# Shaping an antibody Fv against an RTX toxin-activating acyltransferase

The target was an RTX toxin-activating lysine-acyltransferase from an unclassified Duganella, or possibly one domain of that protein.

Target sequence: MSKSLIVICPKVAPSQKSEAELLGAMVWLWMNSSTHCRCPLEDLHRLLMPAIKTGQFVLALQNDETQQPVGLMTWANLTPEAELRYLQTLDRTLQPRDWEEGDRPWILDIVAPFGDISPLVSAIRHVLPMGSFRSLYHRGHETGLKVQHFKCLGVTKAEQAHYWASRPLPQNFNK

The site was a mostly helical stretch, running from T156 through K157, A158, E159, A161, H162, A165 and S166 to R167, together with D103 on a strand. The binder was an antibody Fv, with VH and VL each numbered sequentially.

Starting design: VH: EVQLQQSGPELVKPGASVKMSCKASGYTEPVDLAHWVKQKPGQGLEWIGYIDIEEGTTKYNEKFKGKATLTSDKSSSTAYMELSSLTSEDSAVYYCARGVTMEYWGQGTLVTVSA VL: DIVMTQSPATLSVTPGDRVSLSCRASQSIRNDLHWYRQKSHESPRLLIKYASTLASGIPSRFSGSGSGSDFTLSINSVEPEDVGVYYCQNTLGQRYTFGSGTKLEIK

Predicted structure:
């Protein structure tokens, strides 16, 4: 039933791939994504290279001779200051230094241009079993931002609720 | 309005067990943790453990493992605590508190262990 | 094991006084510190959560401050109804530890 994927997550296990190989795989996914394919090269430095340097990504490849990239998730660990700035900006852009400074994990992006999002979500939940993350949800034209919480397989609802209740969002954000 | 109803007082003999309940009405928050807290006469508060009403997952203070057993019935929004092998040291008021940060408290259940 | 130390053990005041109650943790607990009041023969009531956030329905004369290991509950004008025992509580890492309490009395 489920497809076999090769999953790369340096936070869990070291990768034998070079930074250039990882970047190539990530750009392959961006190139095939309608929301990313027109991004300038400068965006790679701000949005992909920090993920590579910190190891804060889950990259899924087909488990065959091609090893074609099929999915990517990136995250950053934000401080309260970085979280507020991220929520206030139109482009949600972080600086490279913001990725490791805090204890508030945020899913920054999920890229699955070939329609295989369910295997990627499953891989994230299994590879990072003790993880819980914030992410943004809205339809783009709505007046308010909605924050949702992602729970990995090994985290209970009680643990997730406790973790985030002690890390409140900035005042007036979630009205 | 959130209201917690705890079961009535218990007078029991040493070595017996007692099971008490905590039923919530009006609770609407996404996560409902039912905490149990012990208070001996004239003394402070001691946390026993919690149960997640919906998921049934528990966490215990190590001191109370083997003494207290927490269960729940999500359809009735009721938490239960059973105390086993009672001794005079178990005589206390037992509070139920609901919420991630113990936002709502029941009136307490008095347990008296007397030979 | 985190030990929560409250001082003073007992505080006698006149209505209208400004008072401060201290709570010290044996190691840093970030902002995972909450305050409760228990009136005689009543259940505890949450006053302050996460060091400084006022709980619903609690009068604004109550406030909390501090972070890390040193925390303060302040009442800027004590009223007769404020008598009772005040407990601080650590919840860091879902380890729930209450302090020994401070008894507030009216002279």
């Amino acid at each position: 039933m489920s497809k076999s994927l090769i999953v790369i997550c340096p936070k869990v296990a070291p990768s034998q791939k070079s930074e250039a190989e990882l970047l190539g795989a990530m750009v392959w996914l961006w190139m095939n994504s309608s929301t990313h394919c027109r991004c300038p090269l400068e965006d790679l430095h701000r949005l992909l290279m920090p993920a590579i340097k910190t190891g804060q990504f889950v990259l899924a490849l087909q488990n065959d001779e091609t090893q074609q990239p099929v999915g990517l998730m990136t995250w950053a660990n934000l401080t309260p200051e970085a979280e507020l700035r991220y929520l206030q900006t139109l482009d949600r852009t972080l600086q490279p230094r913001d990725w490791e400074e805090g204890d508030r994990p945020w899913i920054l992006d999920i890229v699955a241009p070939f329609g295989d999002i369910s295997p990627l979500v499953s891989a994230i939940r299994h590879v990072l079993p003790m993880g819980s993350f914030r992410s943004l949800y809205h339809r783009g034209h709505e007046t308010g931002l909605k924050v949702q919480h992602f729970k990995c397989l090994g985290v209970t609802k009680a643990e997730q609720a406790h973790y985030w209740a002690s890390r409140p969002l900035p005042q007036n954000f979630n009205k | 309005e959130v209201q917690l109803q705890q079961s009535g007082p218990e007078l029991v003999k040493p070595g017996a067990s007692v099971k008490m309940s905590c039923k919530a009405s009006g609770y609407t928050e996404p996560v409902d943790l039912a905490h149990w807290v012990k208070q001996k006469p004239g003394q402070g508060l001691e946390w026993i453990g919690y149960i997640d009403i919906e998921e049934g997952t528990t966490k215990y203070n190590e001191k109370f493992k083997g003494k207290a057993t927490l269960t729940s019935d999500k359809s009735s929004s009721t938490a239960y605590m059973e105390l086993s092998s009672l001794t005079s040291e178990d005589s206390a008021v037992y509070y139920c508190a609901r919420g991630v940060t113990m936002e709502y408290w029941g009136q307490g259940t008095l347990v008296t262990v007397s030979a | 094991d985190i030990v929560m130390t409250q001082s003073p053990a007992t505080l006698s005041v006149t209505p209208g006084d400004r008072v401060s109650l201290s709570c010290r943790a044996s190691q840093s607990i970030r902002n995972d510190l909450h305050w409760y009041r228990q009136k005689s023969h009543e259940s505890p009531r949450l006053l302050i959560k996460y060091a400084s956030t006022l709980a619903s329905g609690i009068p604004s004369r109550f406030s909390g401050s501090g972070s890390g290991s040193d925390f303060t509950l302040s009442i800027n004008s004590v009223e007769p109804e404020d008598v009772g025992v005040y407990y601080c509580q650590n919840t860091l890492g879902q380890r729930y530890t209450f302090g020994s309490g401070t008894k507030l009395e009216i002279k």

Nothing here was measured: every structure and every effect on binding was a computed prediction. Each mutant was made from the running best and compared with it.

## 1. VH V100I

VH V100I left predicted affinity about level. In CDR-H3, valine rested against the target's A161. Isoleucine, one carbon larger, kept that contact and also reached A165. There seemed to be room for it but no clear reward, so the starting design remained the running best.

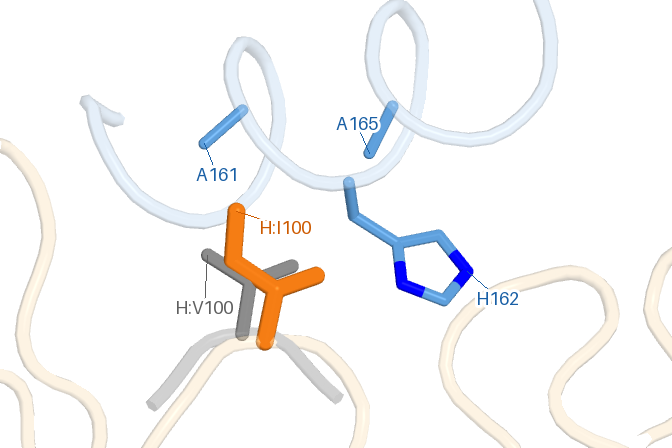
VH V100I beside the target's A161, H162 and A165, with the old side chain gray, the new one orange and target residues blue. Here and below, any dashes link polar atoms that lie close in one sampled model; some don't hold up in repeat predictions, and the text doesn't count them.

## 2. VH V31A

VH V31A scored far below the running best. This CDR-H1 valine had lain against the target's A161, and with alanine the complex could not be placed reliably. A target alanine offers little more than a methyl group, so the binder probably needed valine's branches to close the gap. Valine stayed.

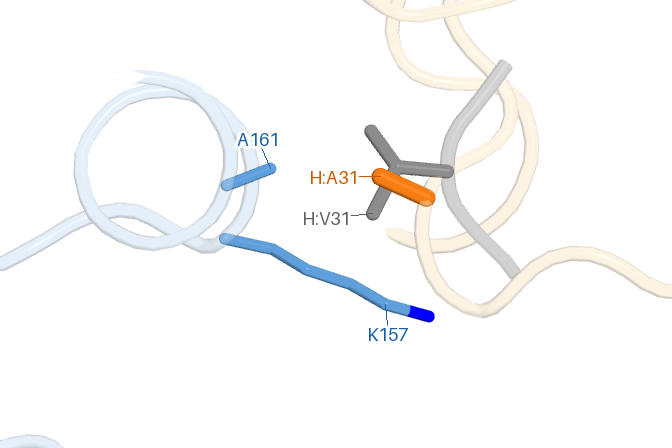
VH V31A with the target's K157 and A161.

## 3. VL A51I/T91D

For VL A51I/T91D, the predicted effect was positive. Position 51, in CDR-L2, had no lasting target contact as either residue. Position 91, in CDR-L3, hydrogen-bonded to the target's H162 through its own backbone both before and after. Elsewhere, VL R30 gained a contact with the target's R167.

An aspartate near a histidine can be favorable, but neither change was tested alone, so neither could take the credit. Both were carried forward.

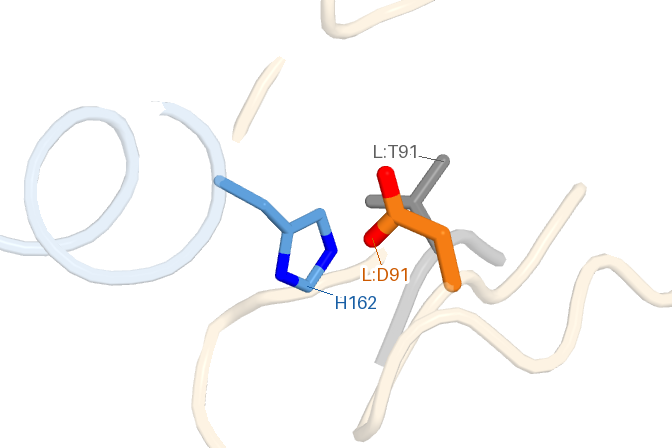
VL T91D with the target's H162.

## 4. VH L33F/VL D32E

With VH L33F/VL D32E, predicted affinity fell sharply. VH L33, in CDR-H1, had sat against the target's A158, while VL D32, in CDR-L1, only grazed S166. The mutant gave no dependable binding arrangement. Both side chains had grown, so crowding was plausible, though either could have been responsible. The pair was dropped.

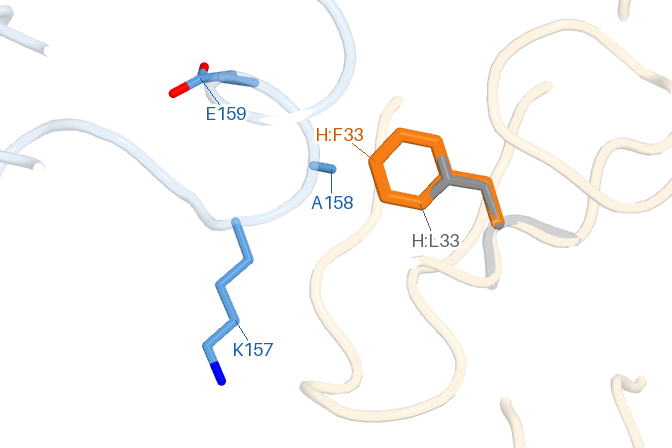
VH L33F laid onto the earlier design's pose, with the target's K157, A158 and E159.

## 5. VL R30Q

VL R30Q ranked lower than the running best. This CDR-L1 arginine formed a salt bridge with the target's D103, hydrogen-bonded to S166 and leaned against R167, despite their shared positive charge. Glutamine kept only a faint touch on R167. Removing the possible repulsion apparently did not repay the lost bonds, and arginine was retained.

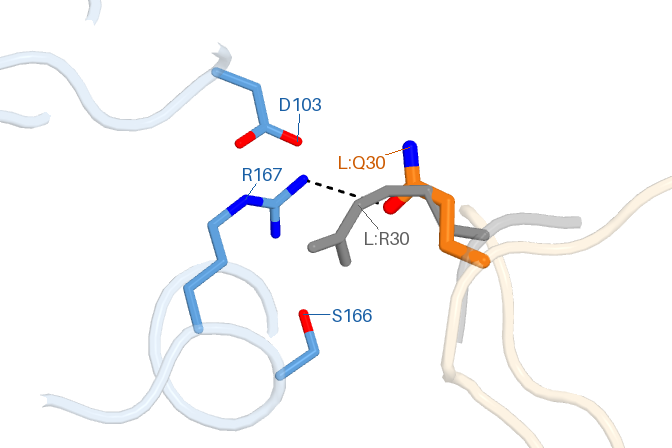
VL R30Q with the target's D103, S166 and R167.

## 6. VH Y50F/VL D91E

VH Y50F/VL D91E was far inferior by the score. VH Y50, in CDR-H2, had covered the target's A158, and the backbone of VL D91 had bonded to H162. The changes looked conservative, a hydroxyl removed and a methylene added, yet the complex no longer settled into a credible pose. Their effects could not be separated, and both were discarded.

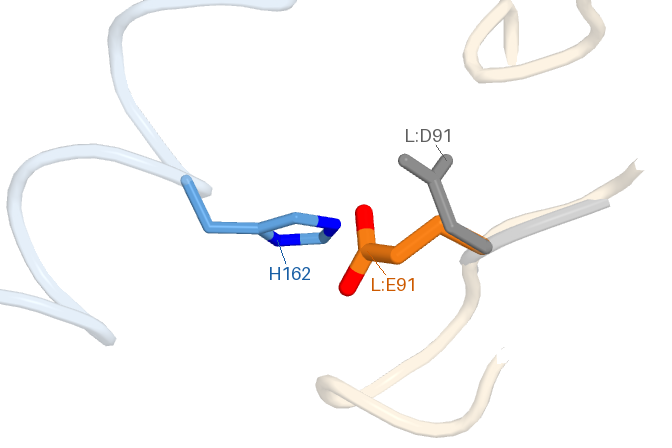
VL D91E laid onto the earlier design's pose, with the target's H162.

## 7. VL Y50S/Y96R

The predicted effect of VL Y50S/Y96R was strongly negative. VL Y50, in CDR-L2, had spread over the target's A165 and S166, while VL Y96, in CDR-L3, just brushed H162. Afterwards the binder's placement was uncertain. Losing a broad ring over small residues could have explained this, as could adding a positive charge near histidine. Both tyrosines stayed.

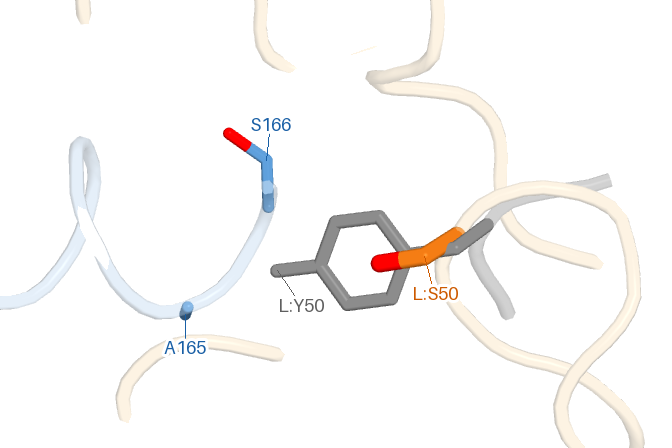
VL Y50S with the target's A165 and S166.

## 8. VH Y50I

VH Y50I, made on its own, ranked far lower. Tyrosine's contact with the target's A158 gave way to a complex with no trustworthy pose. Hydrophobicity alone was evidently not enough here. Isoleucine lacks tyrosine's flat ring, reach and hydroxyl, and any of these might have mattered. The running best stood.

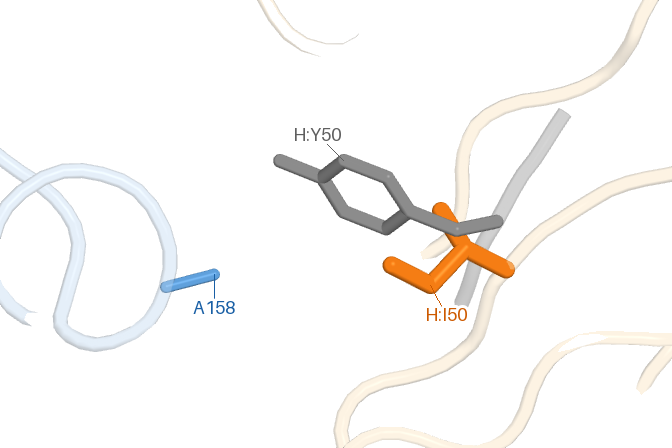
VH Y50I with the target's A158.

## 9. VH L33V

VH L33V scored about the same as the running best. Leucine lay firmly against the target's A158, whereas the shorter valine hardly reached it. This suggested that the contact could be loosened at little cost, but with nothing gained, leucine remained.

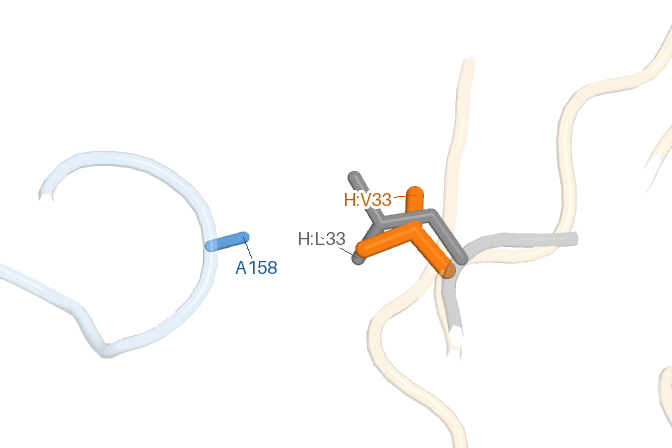
VH L33V with the target's A158.

## 10. VH T57D

With VH T57D, predicted affinity rose. This CDR-H2 position touched the target's T156 both as threonine and as aspartate, so the contacts did not explain the gain. The added negative charge might have suited the neighborhood of the target's K157, although no new salt bridge appeared. The mutant became the running best.

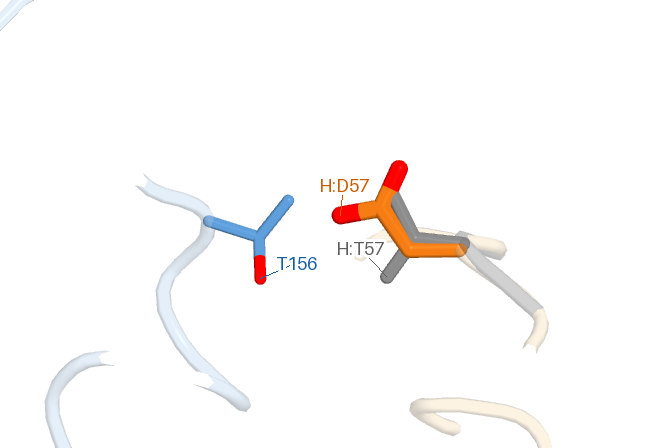
VH T57D with the target's T156.

## 11. VL R30T

VL R30T was inferior by the score. Arginine had engaged the target's D103, S166 and R167, and threonine held on to none of them. As with glutamine, a shorter, neutral side chain seemed unable to replace a long, charged one that could reach the aspartate. The change was set aside.

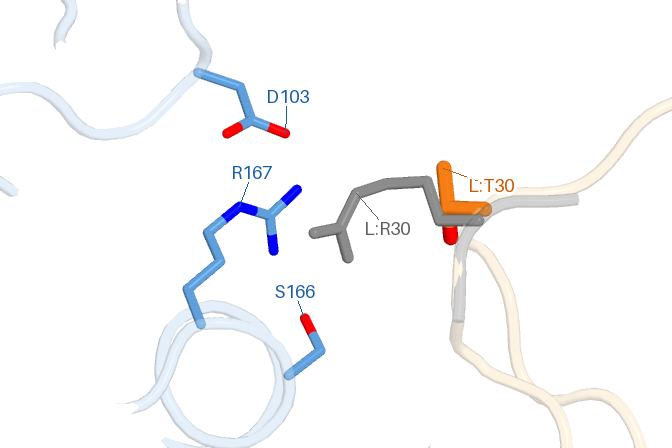
VL R30T with the target's D103, S166 and R167.

## 12. VL D32N

VL D32N scored above the running best. Aspartate had only skimmed the target's S166, and asparagine lightly touched both S166 and H162. Such faint contacts explained little. An amide keeps the size of aspartate while shedding its charge, which may have been easier to accommodate at the interface, especially with VL D91 also near H162. The change was carried forward.

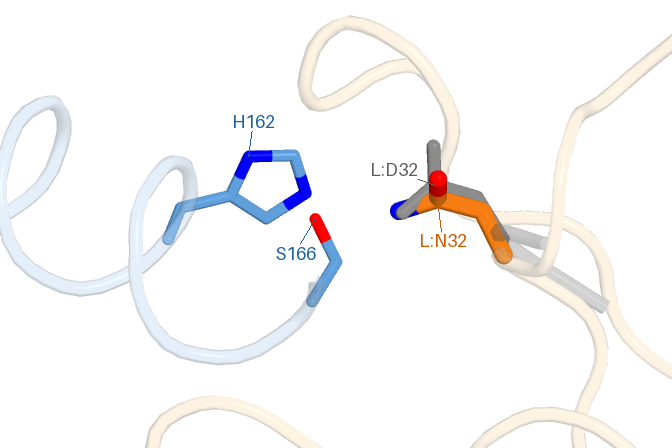
VL D32N with the target's H162 and S166.

## 13. VH Y50N

For VH Y50N, the predicted effect was negative. Asparagine did not maintain tyrosine's contact with the target's A158, probably because it was too short. The penalty was milder than for isoleucine, though against a different running best, and the contacts did not say why. Tyrosine was kept.

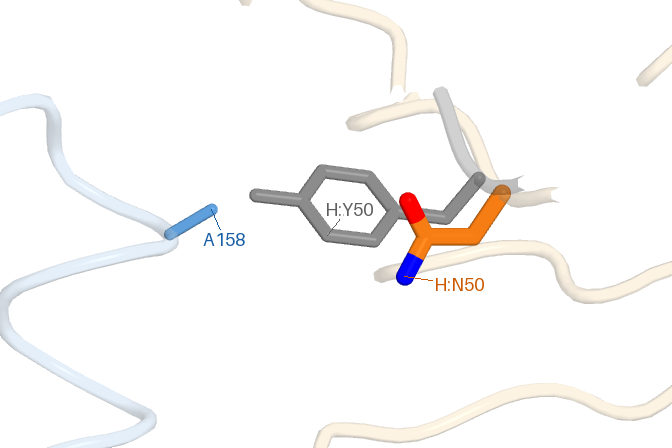
VH Y50N with the target's A158.

## 14. VL R30W

Predicted affinity fell steeply with VL R30W. In place of arginine's links to the target's D103, S166 and R167, there was no convincing docked arrangement at all. Like glutamine and threonine, tryptophan could not form the salt bridge, and its rigid bulk may have added a poor fit. Arginine stayed again.

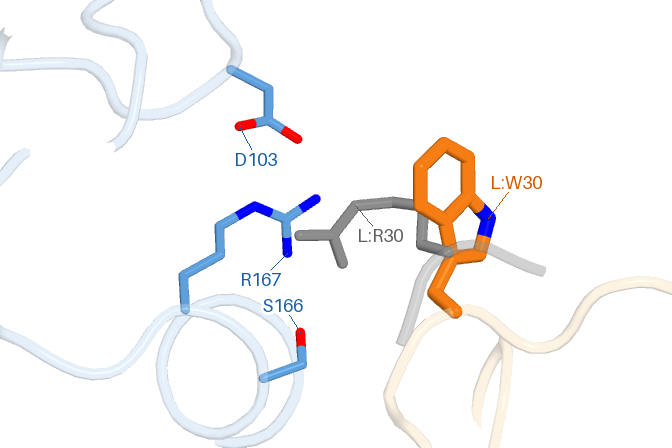
VL R30W with the target's D103, S166 and R167.

## 15. VH D52W

VH D52W ranked far below the running best. In CDR-H2, aspartate had only marginal contact with the target's K157 and A158, and tryptophan pressed against both. However, VH L33 lost the target's A158, VH D57 lost T156 and VH V100 lost A161. The large ring seemed to prop the surfaces apart, improving its own contacts at the expense of others. It was not adopted.

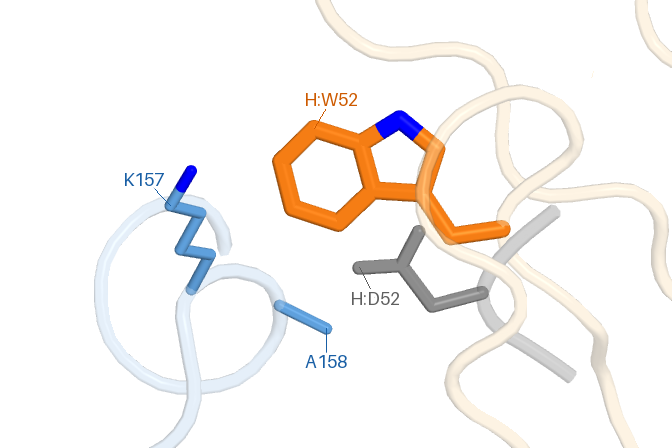
VH D52W with the target's K157 and A158.

## 16. VH E55L/VL D91S

VH E55L/VL D91S had a strongly negative predicted effect. VH E55, in CDR-H2, had lain along the target's K157 and formed a salt bridge with it, while VL D91 made its backbone bond to H162. The mutant had no reliable pose. Leucine could not pair with lysine's charge, but two acidic groups went at once, so the cause remained open. Neither change was kept.

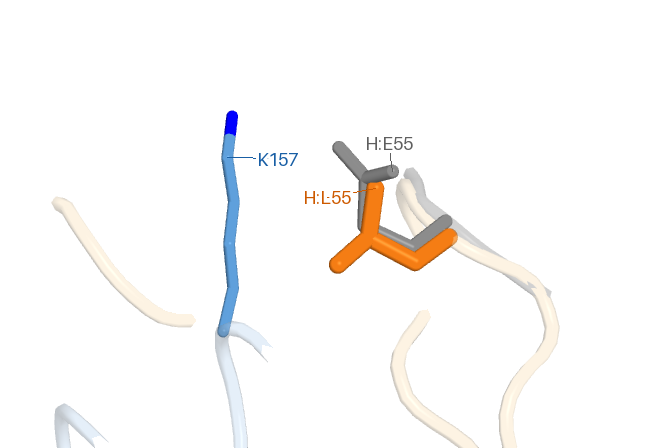
VH E55L laid onto the earlier design's pose, with the target's K157.

## 17. VL N31H

VL N31H scored below the running best. This CDR-L1 asparagine had hydrogen-bonded to the backbone of the target's S166. Histidine made no persistent contact, and VH V100 also lost its contact with the target's H162. A bond to backbone demands precise geometry, which the larger ring probably could not reproduce. Asparagine remained.

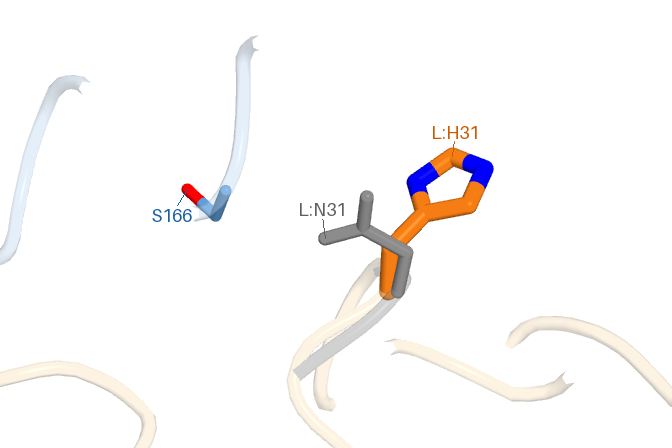
VL N31H with the target's S166.

## What the target wanted from a binder

The best design overall was mutant 12, carrying VH T57D and VL A51I/D32N/T91D. It ranked far higher than the start, and its predicted interface was confident.

Final design: VH: EVQLQQSGPELVKPGASVKMSCKASGYTEPVDLAHWVKQKPGQGLEWIGYIDIEEGDTKYNEKFKGKATLTSDKSSSTAYMELSSLTSEDSAVYYCARGVTMEYWGQGTLVTVSA VL: DIVMTQSPATLSVTPGDRVSLSCRASQSIRNNLHWYRQKSHESPRLLIKYISTLASGIPSRFSGSGSGSDFTLSINSVEPEDVGVYYCQNDLGQRYTFGSGTKLEIK

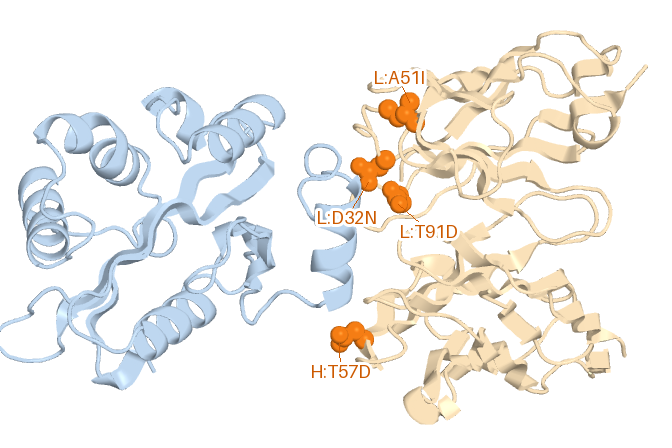
The whole final complex, with the target pale blue, the binder pale orange and the side chains that differ from the start as orange spheres.

The predictions favored close cover over the helix's small residues. VH V31 and V100 met the target's A161, VH L33 and Y50 met A158, and VL Y50 lay over A165 and S166. Valine at VH 31 and tyrosine at VH 50 were preferred, while VH 33 tolerated valine and VH 100 tolerated isoleucine.

Around that core, they favored matched polar partners: arginine at VL 30 for the target's D103, asparagine at VL 31 for the backbone of S166, and aspartate at VH 57 beside T156. Near the target's H162, where VL Q94 also made contact, neutral asparagine was preferred to aspartate at VL 32. Glutamate at VH 55, paired with the target's K157, looked worth keeping, as did VL Y50, I51 and D91, though these were only changed in pairs.

The predictions argued against shrinking VH V31, replacing VH Y50, giving up the charge of VL R30, or putting bulky rings at VL 30, VL 31 or VH 52. They favored modest polar adjustments that left the existing contacts intact.